Changing a minibinder against a RAMA domain-containing protein

The target is a RAMA domain-containing protein: MIGFGDDPNSVLRRLAGLNATVSPRVGNRVEDQPNEHKDGKLLPLIEAGRLRAGDMLIWRRPRKKETYRATVTERGCIRLEDGEVFTDPSPAAAKLAGQQTNGWDAWKFDGTKLNDLK

The starting binder is: SNIEEEAEELARKLKEKLGESEEAEDMIEELKNNYAFLKQQYLEYSAAGGDDKFIELLKEQYGFTEKEAEIAFEAFKEVVEKNQQ

Predicted starting complex, target first:
């Protein structure tokens, strides 16, 4: 059981019940995003050295007076501020805008559109 | 590829109708970036006789005034009709 999946295993966490706050539901309960483990559409940009996991993406909408932030995950997905993870920039943008949105032109890293990093 | 050319044409038309002020640039950028989706919406509403619904979409989703949305609608109409062959 100690193998590979047990490093911060649930059994160990339960055994240290009073220490359960170490991996609080908040931290590991970013809704247990299965997309976080999938290859995201930004992975080729990471492999090319044009993005890195943890990089912040920003989308400014002056006409709506809104600014959205997200981060790049280890596998090239996009994580929104509420913790939800998307494999593709466009569905991530669409959730925030409430309609279909071209996320490749919306999200920018360091002022450069994702579409221009390709 | 035709979609990209149409989007650029839309941007040119909008610059003609709105000028190149900072206020216009934000409008043009969002419409250009979402041209494929907006063209689809334009065609669906136009077929249903709902041009006012397309204008409402621009106002609600992109923060445009009524006048700005009407100008953008006119530009969409010109571009889409020119390229419907």
């Amino acid at each position: 059981m100690i193998g590979f999946g047990d490093d911060p295993n649930s059994v160990l966490r339960r055994l240290a019940g009073l220490n359960a706050t170490v991996s609080p539901r908040v931290g590991n309960r970013v809704e247990d995003q299965p997309n976080e483990h999938k290859d995201g559409k930004l992975l080729p940009l990471i492999e090319a050295g044009r993005l890195r996991a943890g990089d912040m993406l920003i989308w400014r909408r002056p006409r709506k007076k809104e600014t959205y932030r997200a981060t790049v995950t280890e596998r090239g997905c996009i994580r929104l501020e509420d913790g939800e993870v998307f494999t593709d920039p466009s569905p991530a943008a669409a959730k925030l805008a409430g309609q279909q949105t071209n996320g490749w032109d919306a999200w920018k890293f360091d002022g450069t559109k994702l579409n221009d990093l390709k | 590829s035709n979609i990209e050319e149409e989007a650029e044409e839309l941007a040119r038309k909008l610059k003609e109708k709105l000028g190149e002020s900072e206020e216009a640039e934000d409008m043009i950028e969002e419409l250009k970036n979402n041209y494929a989706f907006l063209k689809q919406q334009y065609l669906e509403y136009s077929a249903a006789g709902g041009d006012d619904k397309f204008i409402e979409l621009l106002k609600e989703q992109y923060g445009f005034t009524e006048k700005e949305a009407e100008i953008a609608f006119e530009a969409f109409k010109e571009v889409v009709e020119k390229n419907q062959q």

Every structure and binding outcome here is computed, not measured.

Consider G63K in the starting binder. Does it raise, lower, or preserve binding?

Prediction: Lowers it sharply. The binder's loop residue G63 makes a backbone hydrogen bond to target R63, and with lysine the complex cannot be placed reliably. This loop may need glycine's flexibility, or the positive charges may repel.

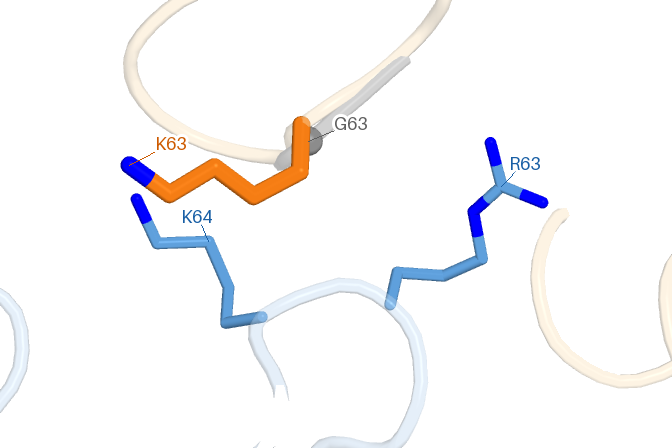
G63K laid onto the earlier pose, with the old side chain gray, the new orange, and target R63 and K64 blue. Dashes in these pictures mark polar contacts in a single prediction; the discussion ignores those that don't recur across predictions.

Briefly, what is the expected effect of N33Y/E60D/Q61D/Y62E?

Prediction: Greatly diminished binding. Binder Y33 lies against target W59 and A106, giving up asparagine's contacts with target D105 and K113. The binder also loses E29's salt bridge to K113 and backbone hydrogen bonds to target R61 and R63. The losses probably outweigh the gains, but no single change can be blamed.

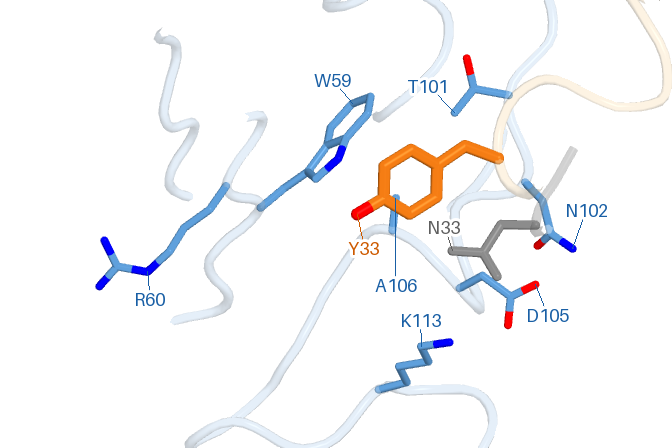
N33Y with target W59, N102, D105, A106 and K113.

Is E29Q/Q61A/Y62R/T65V expected to increase affinity?

Prediction: No; a large decrease is expected. No dependable binding arrangement emerges. The variant removes the charge pairing binder E29 with target K113 and replaces binder Q61 and Y62, which both contact target Q99. Any of these could matter.

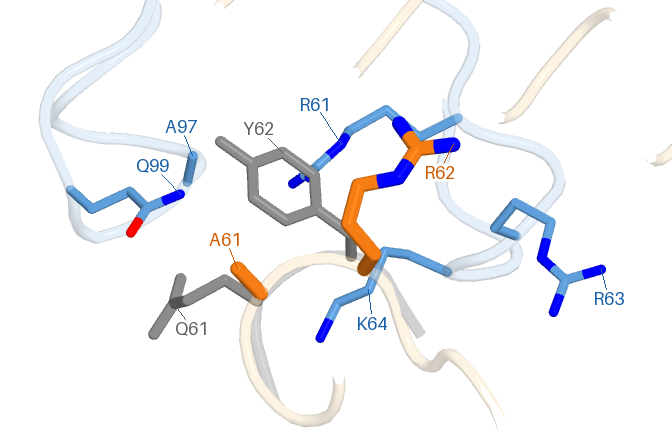
Q61A/Y62R laid onto the earlier pose, with target R61, R63, K64 and Q99.

Plainly, does E4Y help or harm binding?

Prediction: Neither, really. Position 4, in the binder's first helix, makes no lasting target contact with either side chain. The starting design remains the running best.

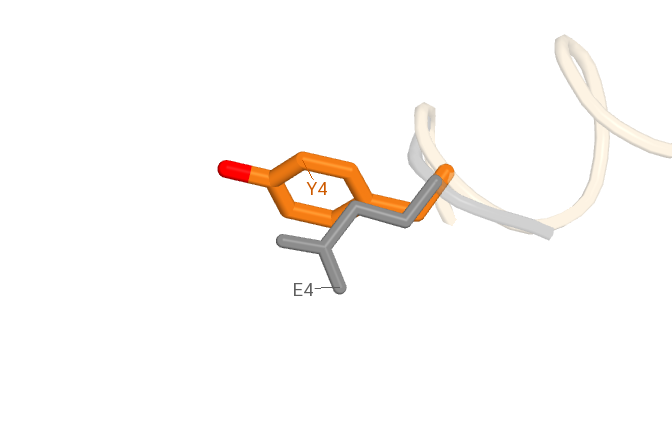
E4Y, with no target residue close enough to draw.

Consider F37L. Does it raise, lower, or preserve binding?

Prediction: Raises it, and this variant becomes the running best. In the binder's second helix, F37 rests on target Q99 and Q100, whereas L37 meets Q100, T101 and N102. The smaller, branched side chain may fit this target loop more closely.

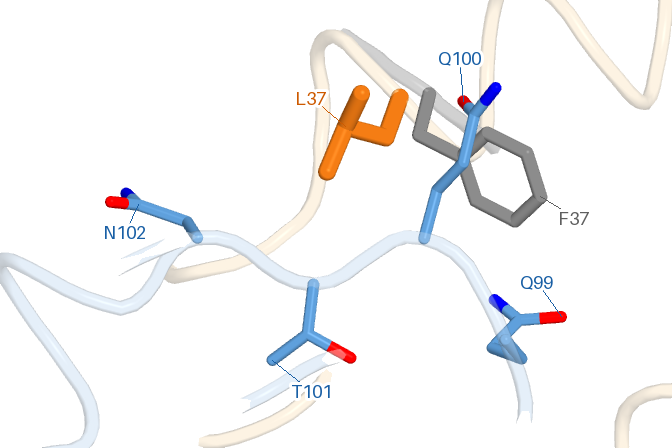
F37L with target Q99, Q100, T101 and N102.

What effect should L37F/Q61N/G63I/F73A have on binding?

Prediction: It should diminish binding greatly. The binder's placement becomes uncertain. The variant undoes the helpful leucine, shortens a side chain resting on target Q99, and puts a branched residue in the loop beside target R63. Binder F73 has no steady target contact, though it might support the fold.

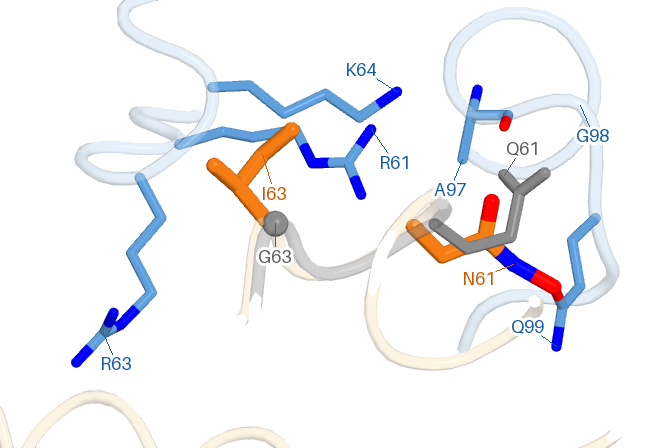
Q61N/G63I with target R61, R63, K64 and Q99.

Is E30Q expected to increase affinity?

Prediction: No; a steep drop is expected. E30, in the binder's second helix, forms a salt bridge with target R61. Glutamine is similar in size but neutral, and it yields no convincing complex, suggesting that this charge anchors the interface.

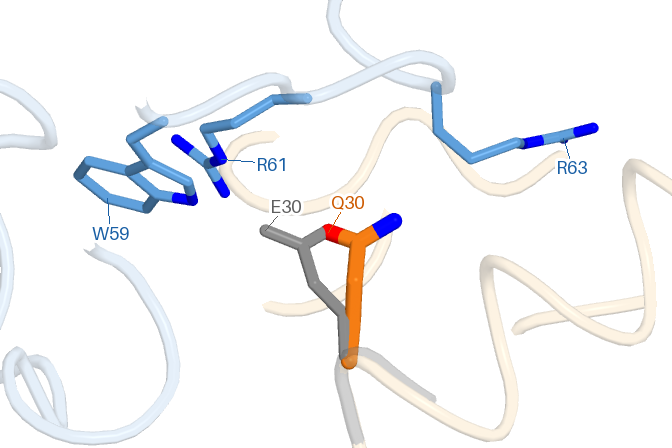
E30Q laid onto the earlier pose, with target W59, R61 and R63.

Tell me plainly: does Y62F help or harm binding?

Prediction: Neither, so tyrosine stays. In the running best, Y62 on the third helix only grazes target R61, R63, K64 and Q99, as does phenylalanine. The hydroxyl seems dispensable here.

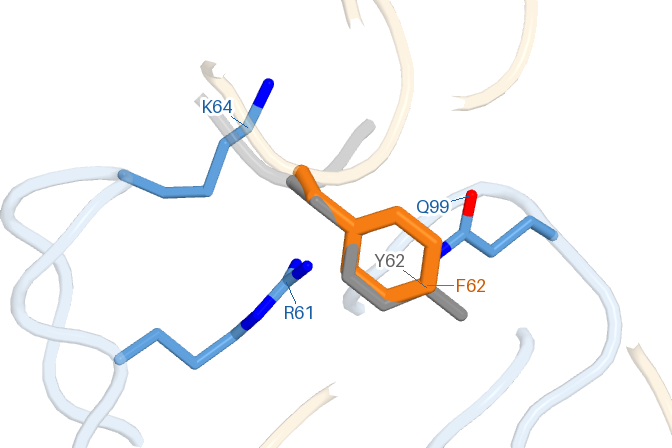
Y62F with target R61, K64 and Q99.

Take E60K. Does binding rise, fall, or hold?

Prediction: It holds, and the change is not kept. Binder position 60, in the third helix, hydrogen-bonds to target K64 through its backbone either way, which probably explains why reversing its charge matters little.

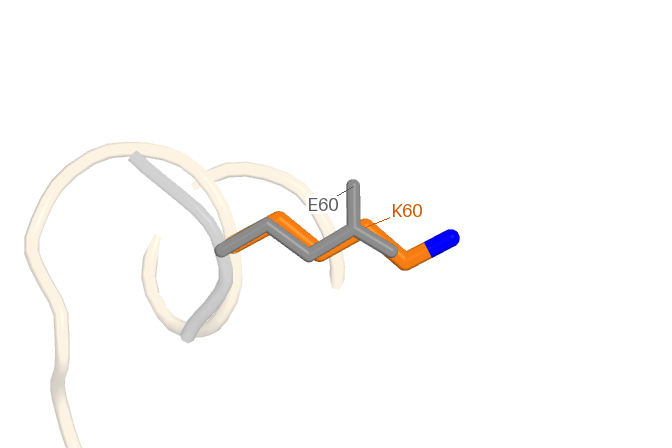
E60K, with no target residue near enough to draw.

In short, what is the expected effect of E29P/L38F/Q61K/E68W?

Prediction: Much weaker binding. The variant has no reliable bound position. It removes the binder acids that pair with target K113 and R63, and proline may distort the second helix. These effects cannot be separated.

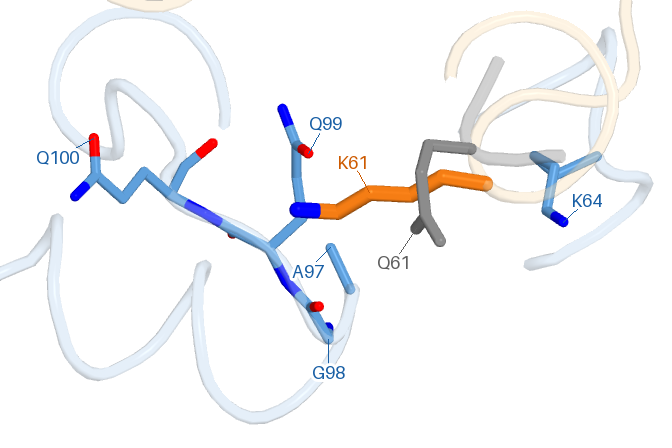
Q61K laid onto the earlier pose, with target K64, A97 and Q99.

Is N33R expected to increase affinity?

Prediction: No; a large decrease is expected. N33, in the binder's second helix, hydrogen-bonds with target N102 and K113 and touches D105. Arginine leaves the placement unresolved, perhaps because it is too long or is repelled by K113.

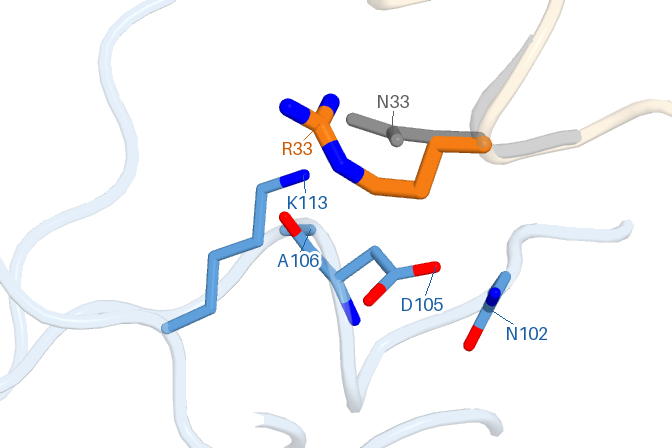
N33R laid onto the earlier pose, with target N102, D105, A106 and K113.

Does E25K/L37F/Q41K/A47K help or harm binding?

Prediction: Harms it. Binder position 37 withdraws from target T101 and N102, and position 41 loses a hydrogen bond to target Q99. A new salt bridge from binder E23 to target R63 apparently fails to compensate. Binder positions 25 and 47 stay off the interface.

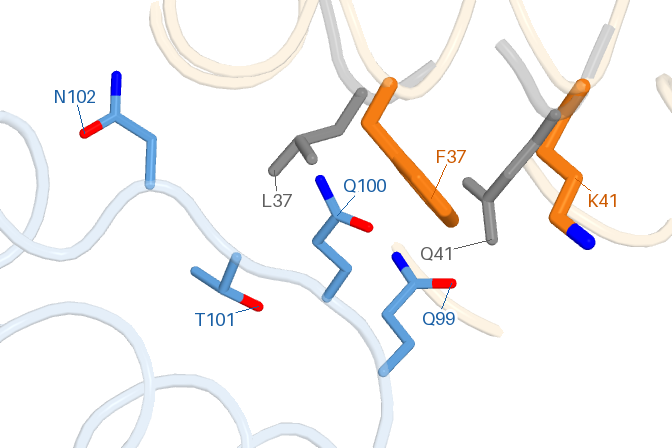
L37F/Q41K with target Q99, Q100, T101 and N102.

Consider G63S. Does it raise, lower, or preserve binding?

Prediction: Lowers it. Serine keeps the backbone hydrogen bond to target R63 and adds packing against it, so the contacts do not explain the decline.

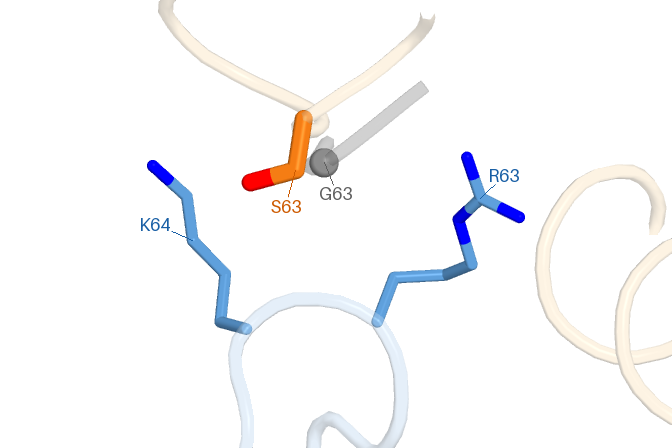
G63S with target R63 and K64.

A short answer, please: what is the expected effect of K32H/N34F/L37F/E44K?

Prediction: Enhanced binding, and all four changes enter the running best. In the binder's second helix, N34 gives up a hydrogen bond to the backbone of target N102, and F34 settles among target W59, R61, A97, Q99 and T101. Binder H32 gains contact with target D105, binder F37 rests on Q99, and binder K44 makes no lasting contact. The pose shifts, and the bonds to target K113 disappear. Burying the F34 ring plausibly helps, although this variant does not isolate it.

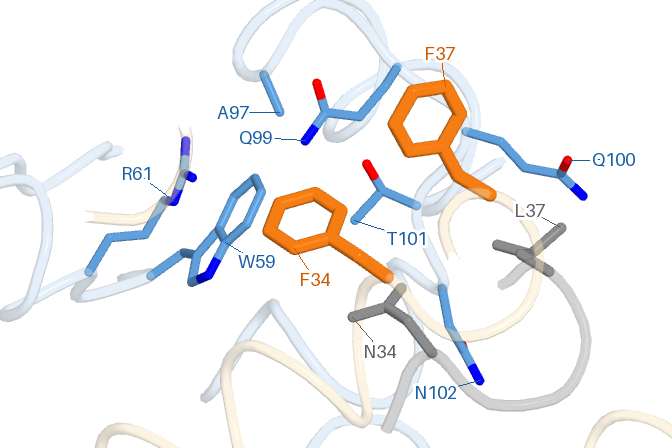
N34F/L37F with target W59, R61, A97, Q99 and T101.

Is N33K/F34Y/Y62M/E68D expected to increase affinity?

Prediction: No; a sharp decrease is expected. No trustworthy complex is found. All four binder positions contact the target in the running best. Tyrosine may force a hydroxyl into the snug site by target W59, and aspartate may fall short of target R63, but neither is tested alone.

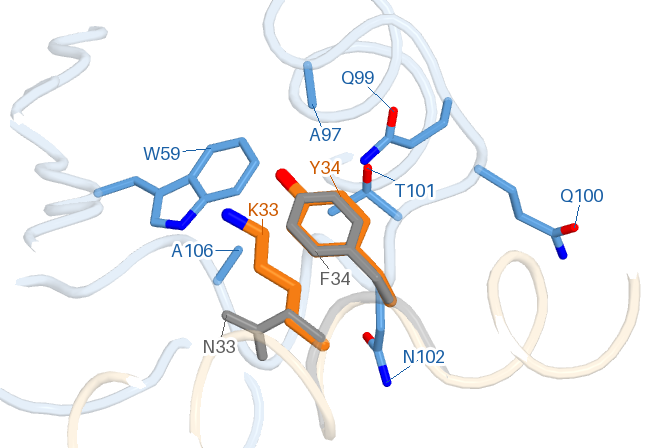
N33K/F34Y laid onto the earlier pose, with target W59, A97, N102 and A106.

Plainly, does G63K help or harm binding in the current running best?

Prediction: Helps, and it is kept. Binder G63 now only brushes target R63, whereas lysine packs against it, presumably through its hydrocarbon stretch. Binder E30 also gains packing on target R61. The same change is strongly disfavored in the starting design, so the shifted pose may be what makes room for it.

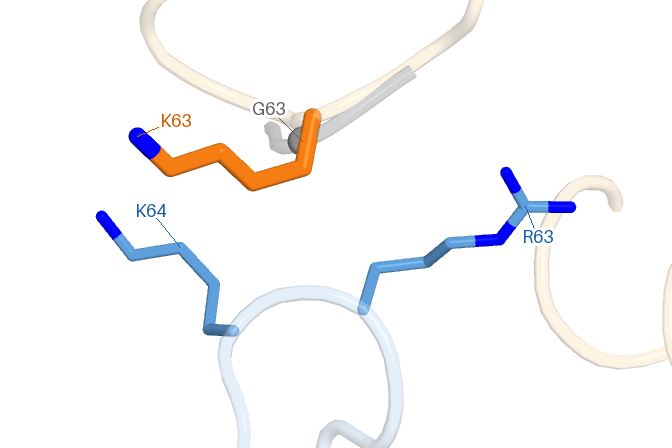
G63K with target R63 and K64.

Consider F34L. Does it raise, lower, or preserve binding?

Prediction: Lowers it greatly. Leucine still touches target Q99 and T101 but misses W59, R61 and A97. Binder E30 and K63 also lose their packing on target R61 and R63, respectively. Hydrophobicity alone seems insufficient without the ring's reach and flat face.

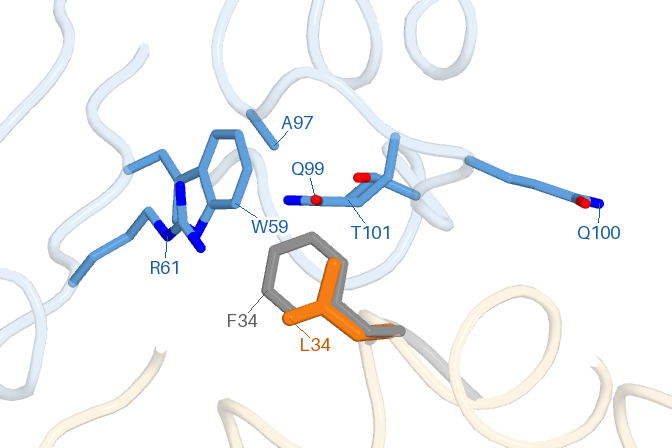
F34L with target W59, R61, A97, Q99 and T101.

The overall best differs from the start by K32H/N34F/E44K/G63K, has a confidently modelled interface, and is predicted to bind far better: SNIEEEAEELARKLKEKLGESEEAEDMIEELHNFYAFLKQQYLKYSAAGGDDKFIELLKEQYKFTEKEAEIAFEAFKEVVEKNQQ

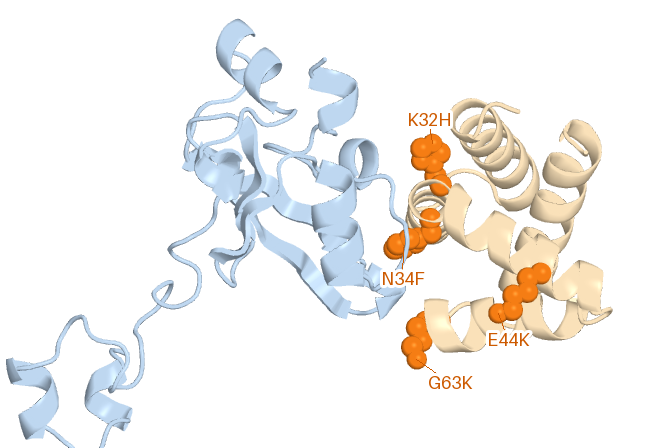
The final complex, with the target pale blue, the binder pale orange, and side chains that differ from the start as orange spheres.

What does this target want from a binder?

The predictions favor an interface carried by the binder's second helix: an acid at 30 to pair with target R61, a compact asparagine at 33 beside target N102 and D105, and phenylalanine at 34 reaching target W59, R61 and A97. Around these, binder E29 and E68 form salt bridges with target K108 and R63, respectively, while a hydrophobic side chain at binder position 37 covers the target loop around Q99.

They disfavor neutralizing binder E30, putting arginine at 33, or shrinking F34 to leucine, and show little gain from the single changes at 4, 60 and 62. Binder position 63 depends on context: lysine is favored only in the shifted pose, where it can lie against target R63.